The target is a low molecular weight protein arginine phosphatase from Cyanobacteriota. Its binding site combines a helical surface with neighboring loops, and the binder is a helical miniprotein of 89 residues.

Target sequence: MKILFVCDGNICRSPTAATFFCSILENGSIEVRSAGIYASEGQPMINKMQQTLAEYGFSVEHCSQKISSENLAWADLIFTMTRPQKFLLISMVPAIADKVYTIQEYIGHPAQDIPVPHGETLQAYRQCAEFIQRSCVLLYRELCQAGCDRNK

Starting binder: NEEERAERFLLRLARRMADFFRKHEPSDSSLIRLMSAFAKIFKAVESDGGFDDDVERRAEKRFDDALEEAKDDDDDDEDFEELLAKNFV

Predicted complex (target, then binder):
């Protein structure tokens, strides 16, 4: 199974989601990438999120990438951080609409988004990361339940 | 119902934005501003006590104004990296 996490710039939320989701995988059956709708190529994760993830014990080497026909086709499931991102992505590429979800809607909270950090403080980044981590745990549980229903 | 009507409206705006990107190929700065405006409109449509003709008209006017600003691409005074960090963390 191949999963693509998507945000706008691929320097904060989506690479954080990819990092936490990879950290809870127990085998190599799930491959994970991240991208941004309007990313500059090759940018590192924003410094305060790198510092935040270091507090969790992660040393992340990340290079931002833009969504492309290649990475969108590679993915079996695409998870956006927000509903606006989902709506824009499926409008740009209607053919992939059936594999695009927000993280929150897939785990049963369709009216919720994963917002940008509320401010420039490290604490704002910690709160954002904590929310993403909890969402990734619930997402993994949903995907494991779907894997039990393999006749889909 | 109001929720389905709001969703259809927001999808129509998203399609208009996608069409604009394809036809005009706006600068990265203009794209960032337009996406930020769209996200704000999305919140405004979802956050009040209902979606009616007045909410729709105001939201569409905000979107139309943001599109016109994106067409006028020549007065950007912020660089792409600053806009990205400000709007897309």
């Amino acid at each position: 199974m191949k999963i693509l996490f998507v945000c706008d710039g691929n320097i904060c939320r989506s690479p954080t989601a990819a990092t936490f989701f990879c950290s809870i995988l127990e085998n190599g059956s799930i491959e994970v990438r991240s991208a941004g709708i309007y990313a500059s190529e090759g940018q590192p994760m924003i410094n305060k999120m790198q510092q935040t993830l270091a507090e969790y014990g992660f040393s992340v080497e990340h290079c931002s990438q833009k969504i492309s026909s290649e990475n969108l086709a590679w993915a079996d499931l695409i998870f956006t951080m927000t509903r606006p991102q989902k709506f824009l992505l499926i409008s740009m590429v209607p053919a992939i609409a059936d594999k695009v979800y927000t993280i929150q809607e897939y785990i049963g909270h369709p009216a919720q988004d994963i917002p940008v950090p509320h401010g420039e403080t490290l604490q704002a980044y910690r709160q954002c990361a904590e929310f993403i981590q909890r969402s990734c745990v619930l997402l993994y549980r949903e995907l494991c339940q779907a894997g039990c229903d393999r006749n889909k | 119902n109001e929720e389905e009507r709001a969703e259809r409206f927001l999808l129509r705006l998203a399609r208009r934005m996608a069409d604009f990107f394809r036809k005009h190929e706006p600068s990265d700065s203009s794209l960032i501003r337009l996406m930020s405006a769209f996200a704000k409109i999305f919140k405004a449509v979802e956050s009040d006590g209902g979606f009616d003709d007045d909410v729709e008209r105001r939201a569409e006017k905000r979107f139309d104004d943001a599109l016109e600003e994106a067409k006028d691409d020549d007065d950007d005074d912020e660089d792409f990296e600053e806009l990205l960090a400000k709007n897309f963390v």

Every structure and effect described here is computed, and none is confirmed by experiment. Each round makes substitutions in the binder and compares the result with the baseline, the best design so far.

The first round combines Ala18Leu and Val89Ile. Ala18, in the first helix, touches target Ser91 and Met92, while the terminal Val89 lies against target Cys12, Ile46, Val116 and Pro117. Carrying both, the binder is predicted to bind less well. Leu18 keeps its partners and Ile89 trades target Ile46 for Tyr125, but binder Ala14 and Phe21 lose packing. The bulkier leucine may nudge the helix away.

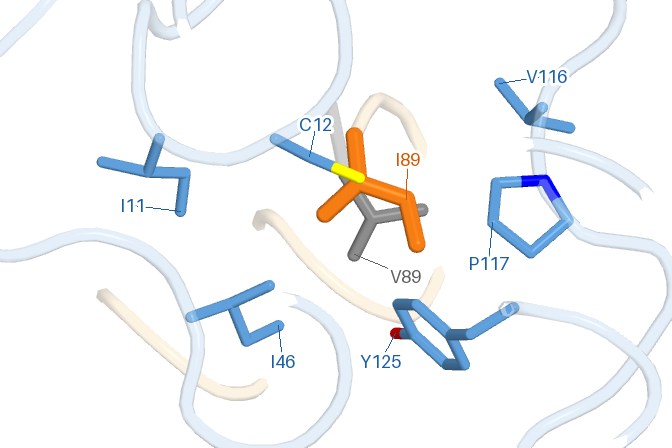
Val89Ile near target Cys12, Val116, Pro117 and Tyr125, with the old side chain gray, the new one orange and target residues blue. Each close-up shows one of several predicted models, with close polar atoms joined by dashes; the discussion ignores those that don't recur across predictions.

Next come Glu7Asp and Phe42Leu. Glu7 rests on target Phe87, and Phe42, in the second helix, covers target Arg83, Pro84 and Phe87. With this pair, the modelled hold loosens greatly. No reliable pose emerges, so contacts cannot show which change is responsible.

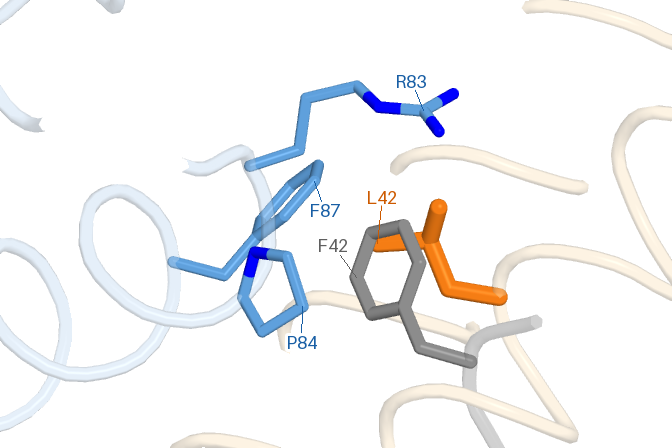
Phe42Leu beside target Arg83, Pro84 and Phe87.

Leu10Asp and Leu11Val alter neighboring leucines that lie against target Phe87, with Leu11 also reaching target Ile90. Their predicted effect is to reduce binding sharply, leaving the binder's placement uncertain. Adding a charge and shortening a side chain could each spoil this nonpolar patch.

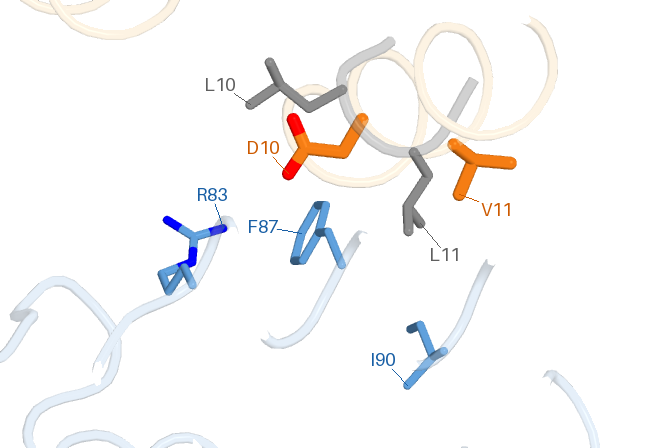
Leu10Asp and Leu11Val, overlaid on the baseline pose, near target Phe87 and Ile90.

Phe42Leu now accompanies Phe80Leu, which replaces a fourth-helix residue that grazes target Tyr38 and Ser40. The variant shows a computed loss in affinity. Leu42 keeps the ring's partners, Leu80 makes no lasting contact, and binder Val89 slips off target Cys12 and Pro117. The smaller side chains may cover the surface less fully.

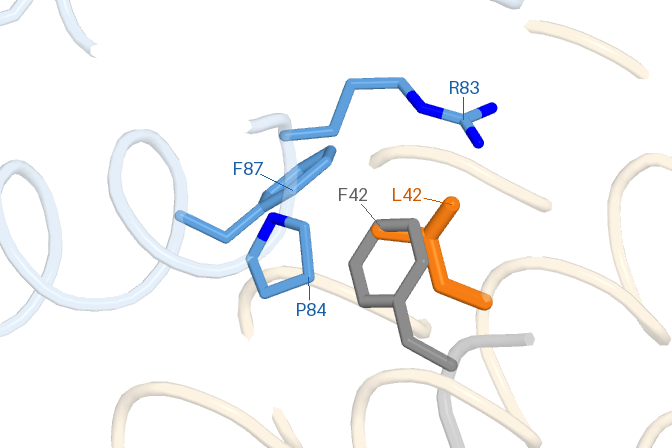
Phe42Leu against target Arg83, Pro84 and Phe87.

Another round pairs Phe42Leu with Leu84Phe, where the leucine touches target Ile11. With these included, the binder is expected to underperform the baseline. Both positions keep their partners, and binder Met35 and Phe38 even gain packing, so the contacts do not explain the decline. Suspicion falls on the recurring Leu42, although it has not been tested alone.

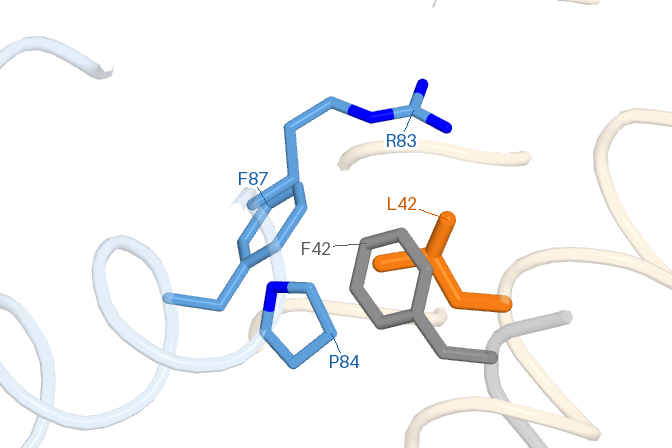
Phe42Leu with target Arg83, Pro84 and Phe87.

Ala14Phe and Leu31Arg change residues that meet target Phe87 and Tyr38, respectively. Carrying them, the binder is severely impaired in predicted binding and finds no dependable orientation. A ring may not fit where a methyl group sat, though the new arginine could also be at fault.

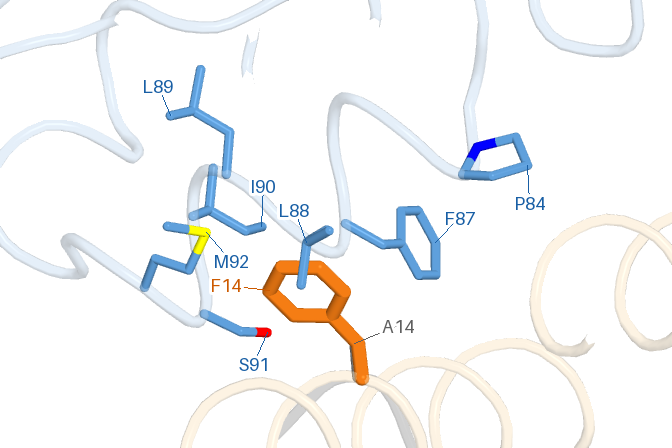
Ala14Phe, overlaid on the baseline pose, near target Phe87, Leu88 and Ser91.

Phe42Tyr adds a hydroxyl to the ring over target Arg83, Pro84 and Phe87, while Leu84Arg places a charge by target Ile11. The modelled grip becomes much weaker. Yet the packing persists, and binder Tyr42 and Asp28 gain hydrogen bonds to target Arg83 and Ser40. Stripping water from polar groups at nonpolar surfaces may cost more than those bonds repay.

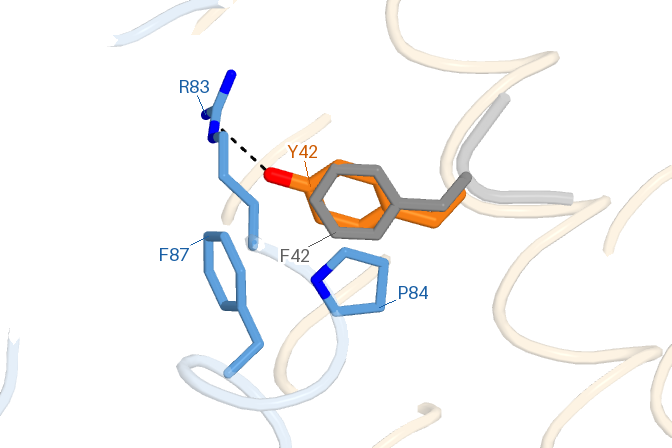
Phe42Tyr beside target Arg83, Pro84 and Phe87.

Ala14Ile, Ala18Phe and Ala39Asp enlarge three alanines. The first touches target Phe87, the second target Ser91 and Met92, and the third only brushes target Pro84. Together they cut predicted binding drastically, and no trustworthy complex forms. Crowding is plausible, since alanines often sit where helices approach closely.

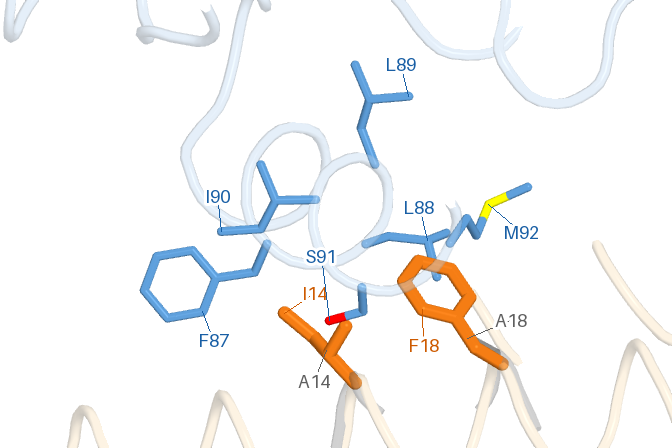
Ala14Ile and Ala18Phe, overlaid on the baseline pose, near target Phe87, Ser91 and Met92.

Leu11Ile, Arg15Gln and Phe80Tyr follow. Leu11 spans target Phe87 and Ile90, Arg15 skims target Ser91, and Phe80 skims target Tyr38 and Ser40. The calculation gives a large loss in affinity. Tyr80 gains hydrogen bonding to the target backbone and Gln15 remains marginal, but binder Ile11 no longer reaches target Ile90. Branching nearer the backbone may suit this position poorly.

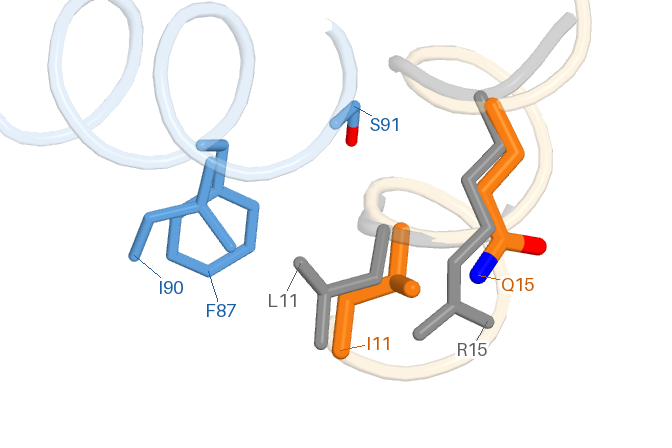
Leu11Ile and Arg15Gln near target Phe87, Ile90 and Ser91.

Ala14Pro, Ala18Leu and Phe21Trp alter successive turns of the first helix, facing target Phe87, Ser91 and Met92, and Tyr38 and Leu88, in that order. So substituted, the binder is expected to fall far behind the baseline. Pro14 shifts to target Leu88 and Ser91, Leu18 retains only Met92, and Trp21 finds no stable partner. Proline, which cannot donate a backbone hydrogen bond, may distort the helix.

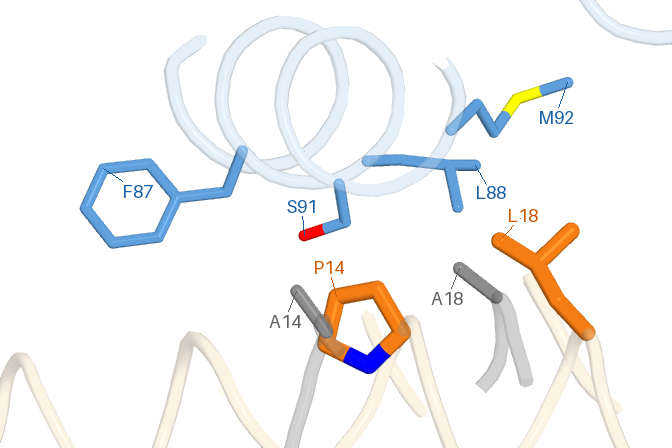
Ala14Pro and Ala18Leu near target Phe87, Leu88, Ser91 and Met92.

Glu7Asp, on its own, shortens the acidic side chain resting on target Phe87. Carrying it, the binder improves in predicted binding and becomes the baseline. Asp7 keeps that contact and adds a salt bridge to target Arg83, apparently because the shorter chain positions its carboxylate better. The earlier setback with Phe42Leu therefore points to the leucine or to the combination.

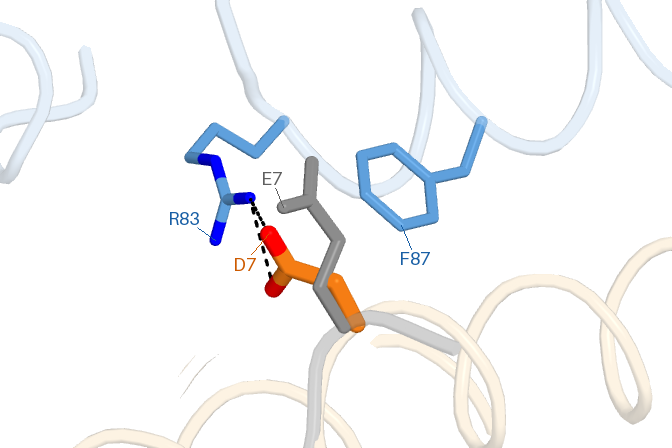
Glu7Asp beside target Arg83 and Phe87.

Phe88Asn replaces a ring near the binder's end that lies on target Asp8. The modelled hold is essentially unchanged, and the baseline stands. Asn88 touches target Val116 and hydrogen bonds to the backbone of Pro117, while binder Val89 loses contacts. The tail seems to exchange one arrangement for a comparable one.

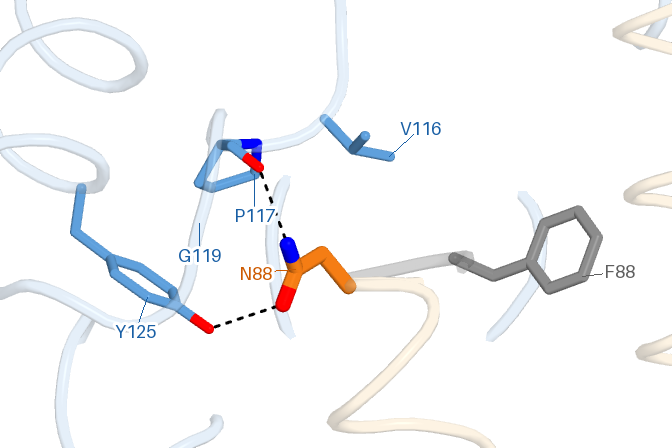
Phe88Asn, with the old binder overlaid on the new pose, near target Val116 and Pro117.

Asp7Asn removes the charge from the residue that pairs with target Arg83 and touches Phe87. Its computed effect is to reduce binding. The salt bridge disappears, Asn7 only grazes Phe87, and binder Val89 also loses packing. Since asparagine and aspartate are similar in size, the charge probably matters as well as the length.

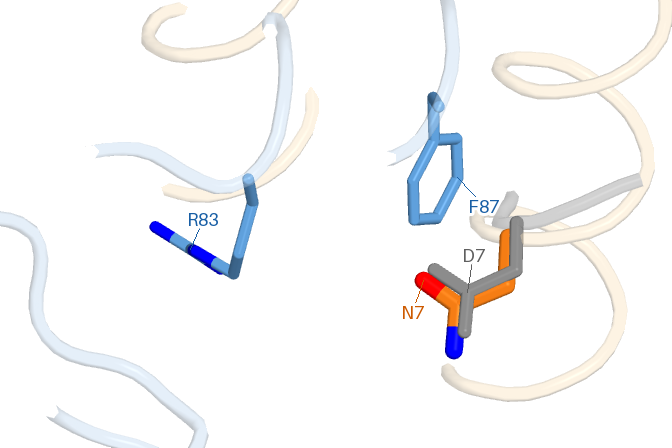
Asp7Asn beside target Arg83 and Phe87.

Leu11Val alone shortens the side chain spanning target Phe87 and Ile90. The variant shows a steep predicted loss in affinity, with no reliable pose. This substitution could thus account for the earlier result with Leu10Asp. Valine and isoleucine both branch next to the backbone, which suggests that leucine's shape and reach are needed here.

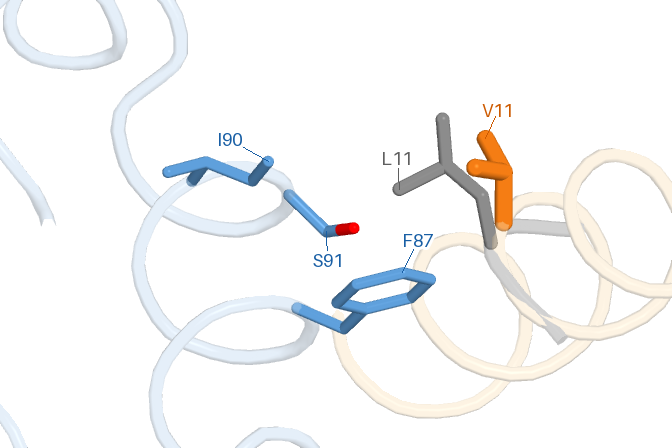
Leu11Val, overlaid on the baseline pose, near target Phe87, Ile90 and Ser91.

Ala18Val and Phe38Tyr modify the residues facing target Ser91 and Met92, and target Pro84, respectively. With both included, the binder is expected to outbind the baseline, and both are carried forward. Each keeps its partners, while binder Arg22 gains a hydrogen bond to the backbone of target Met92 and binder Asp28 gains one to target Tyr38. Valine may fill a space too tight for leucine or phenylalanine, but the credit cannot be divided.

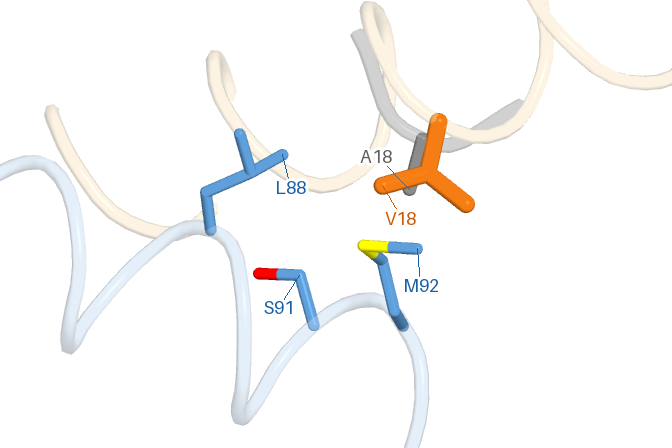
Ala18Val near target Leu88, Ser91 and Met92.

Asn87Ile changes a fourth-helix residue that only skirts target Val116. Carrying it, the binder is about the same in predicted binding, so it is not retained. Ile87 remains equally peripheral, probably too distant for its nonpolar surface to help.

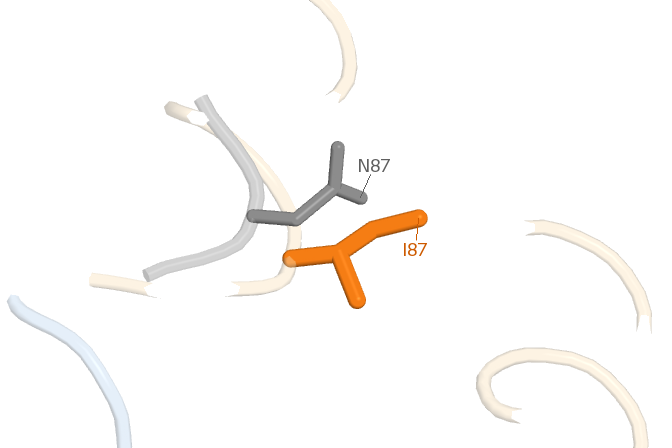
Asn87Ile, with no target residue close enough to be drawn.

Leu31Glu and Met35Tyr are then combined with Asn87Ile. Leu31 touches target Tyr38, Met35 lies on target Asp8, Tyr38 and Leu88, and Asn87 is still near target Val116. The modelled hold tightens, and all three enter the baseline. Glu31 hydrogen bonds to target Tyr38 and Tyr35 to target Asp8, both preserving their packing, while Ile87 now touches Asp8. Binder Asp28 and Met17 lose contacts. The matched polar groups probably contribute, although neither is tested separately.

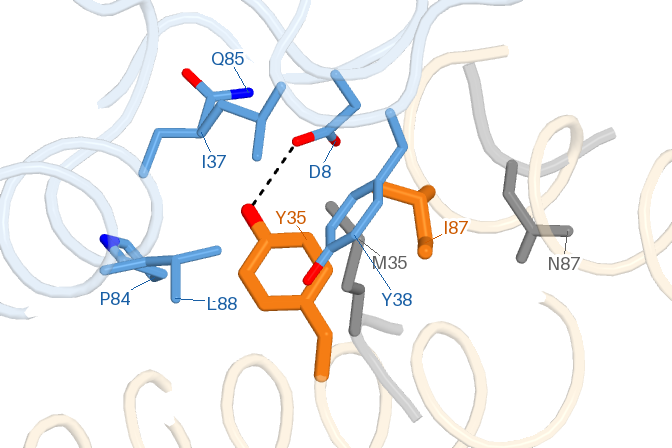
Met35Tyr and Asn87Ile near target Asp8, Tyr38 and Leu88.

Asp7Phe, Ile32Lys and Phe42Met replace the acid paired with target Arg83, a residue packed on target Tyr38, and the ring over target Arg83, Pro84 and Phe87. Their predicted effect is a severe drop in binding, with the pose unresolved. Phenylalanine cannot form the salt bridge, and the other changes may weaken packing as well.

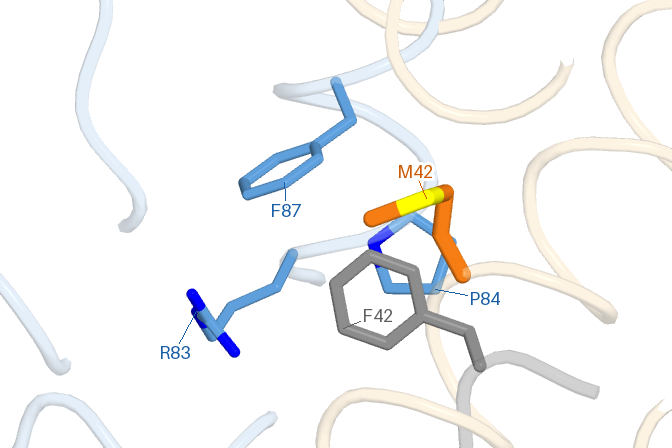
Phe42Met, overlaid on the baseline pose, near target Arg83, Pro84 and Phe87.

The best design carries Glu7Asp, Ala18Val, Leu31Glu, Met35Tyr, Phe38Tyr and Asn87Ile. It has a confidently modelled interface and is predicted to bind far better than the starting binder.

Final binder: NEEERADRFLLRLARRMVDFFRKHEPSDSSEIRLYSAYAKIFKAVESDGGFDDDVERRAEKRFDDALEEAKDDDDDDEDFEELLAKIFV

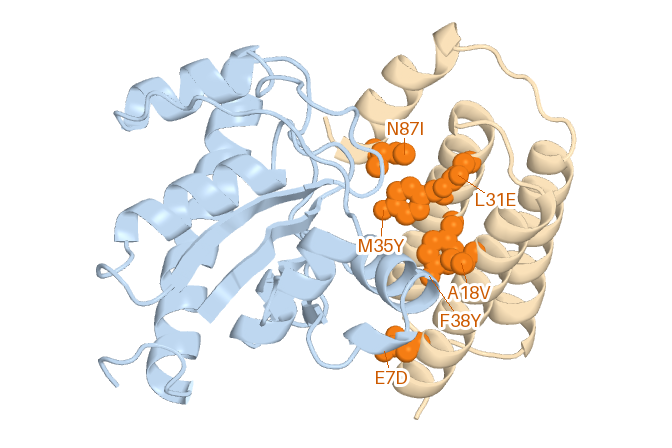
The final complex, with the target pale blue, the binder pale orange and side chains that differ from the start as orange spheres.

The predictions favor a close nonpolar fit around target Phe87, supplied by binder Leu10, Leu11, Ala14 and Phe42, with leucine at position 11 the most clearly supported. Beside this patch, target Arg83 pairs with acidic residues, a short aspartate at binder position 7 and the original Glu46. The favored design also sets a modest valine at position 18 against target Ser91 and Met92, and a tyrosine at position 38 against target Pro84. Binder Glu31 and Tyr35 combine packing with hydrogen bonds to target Tyr38 and Asp8, while the tail at positions 87 and 88 appears more tolerant.

The predictions disfavor valine at position 11 and loss of the charge at position 7. On the weaker evidence of combined substitutions, they also disfavor replacing Ala14 or Phe42, placing a large side chain at position 18, and introducing charges without a partner at nonpolar contacts. New hydrogen bonds appear most useful when the surrounding fit is preserved.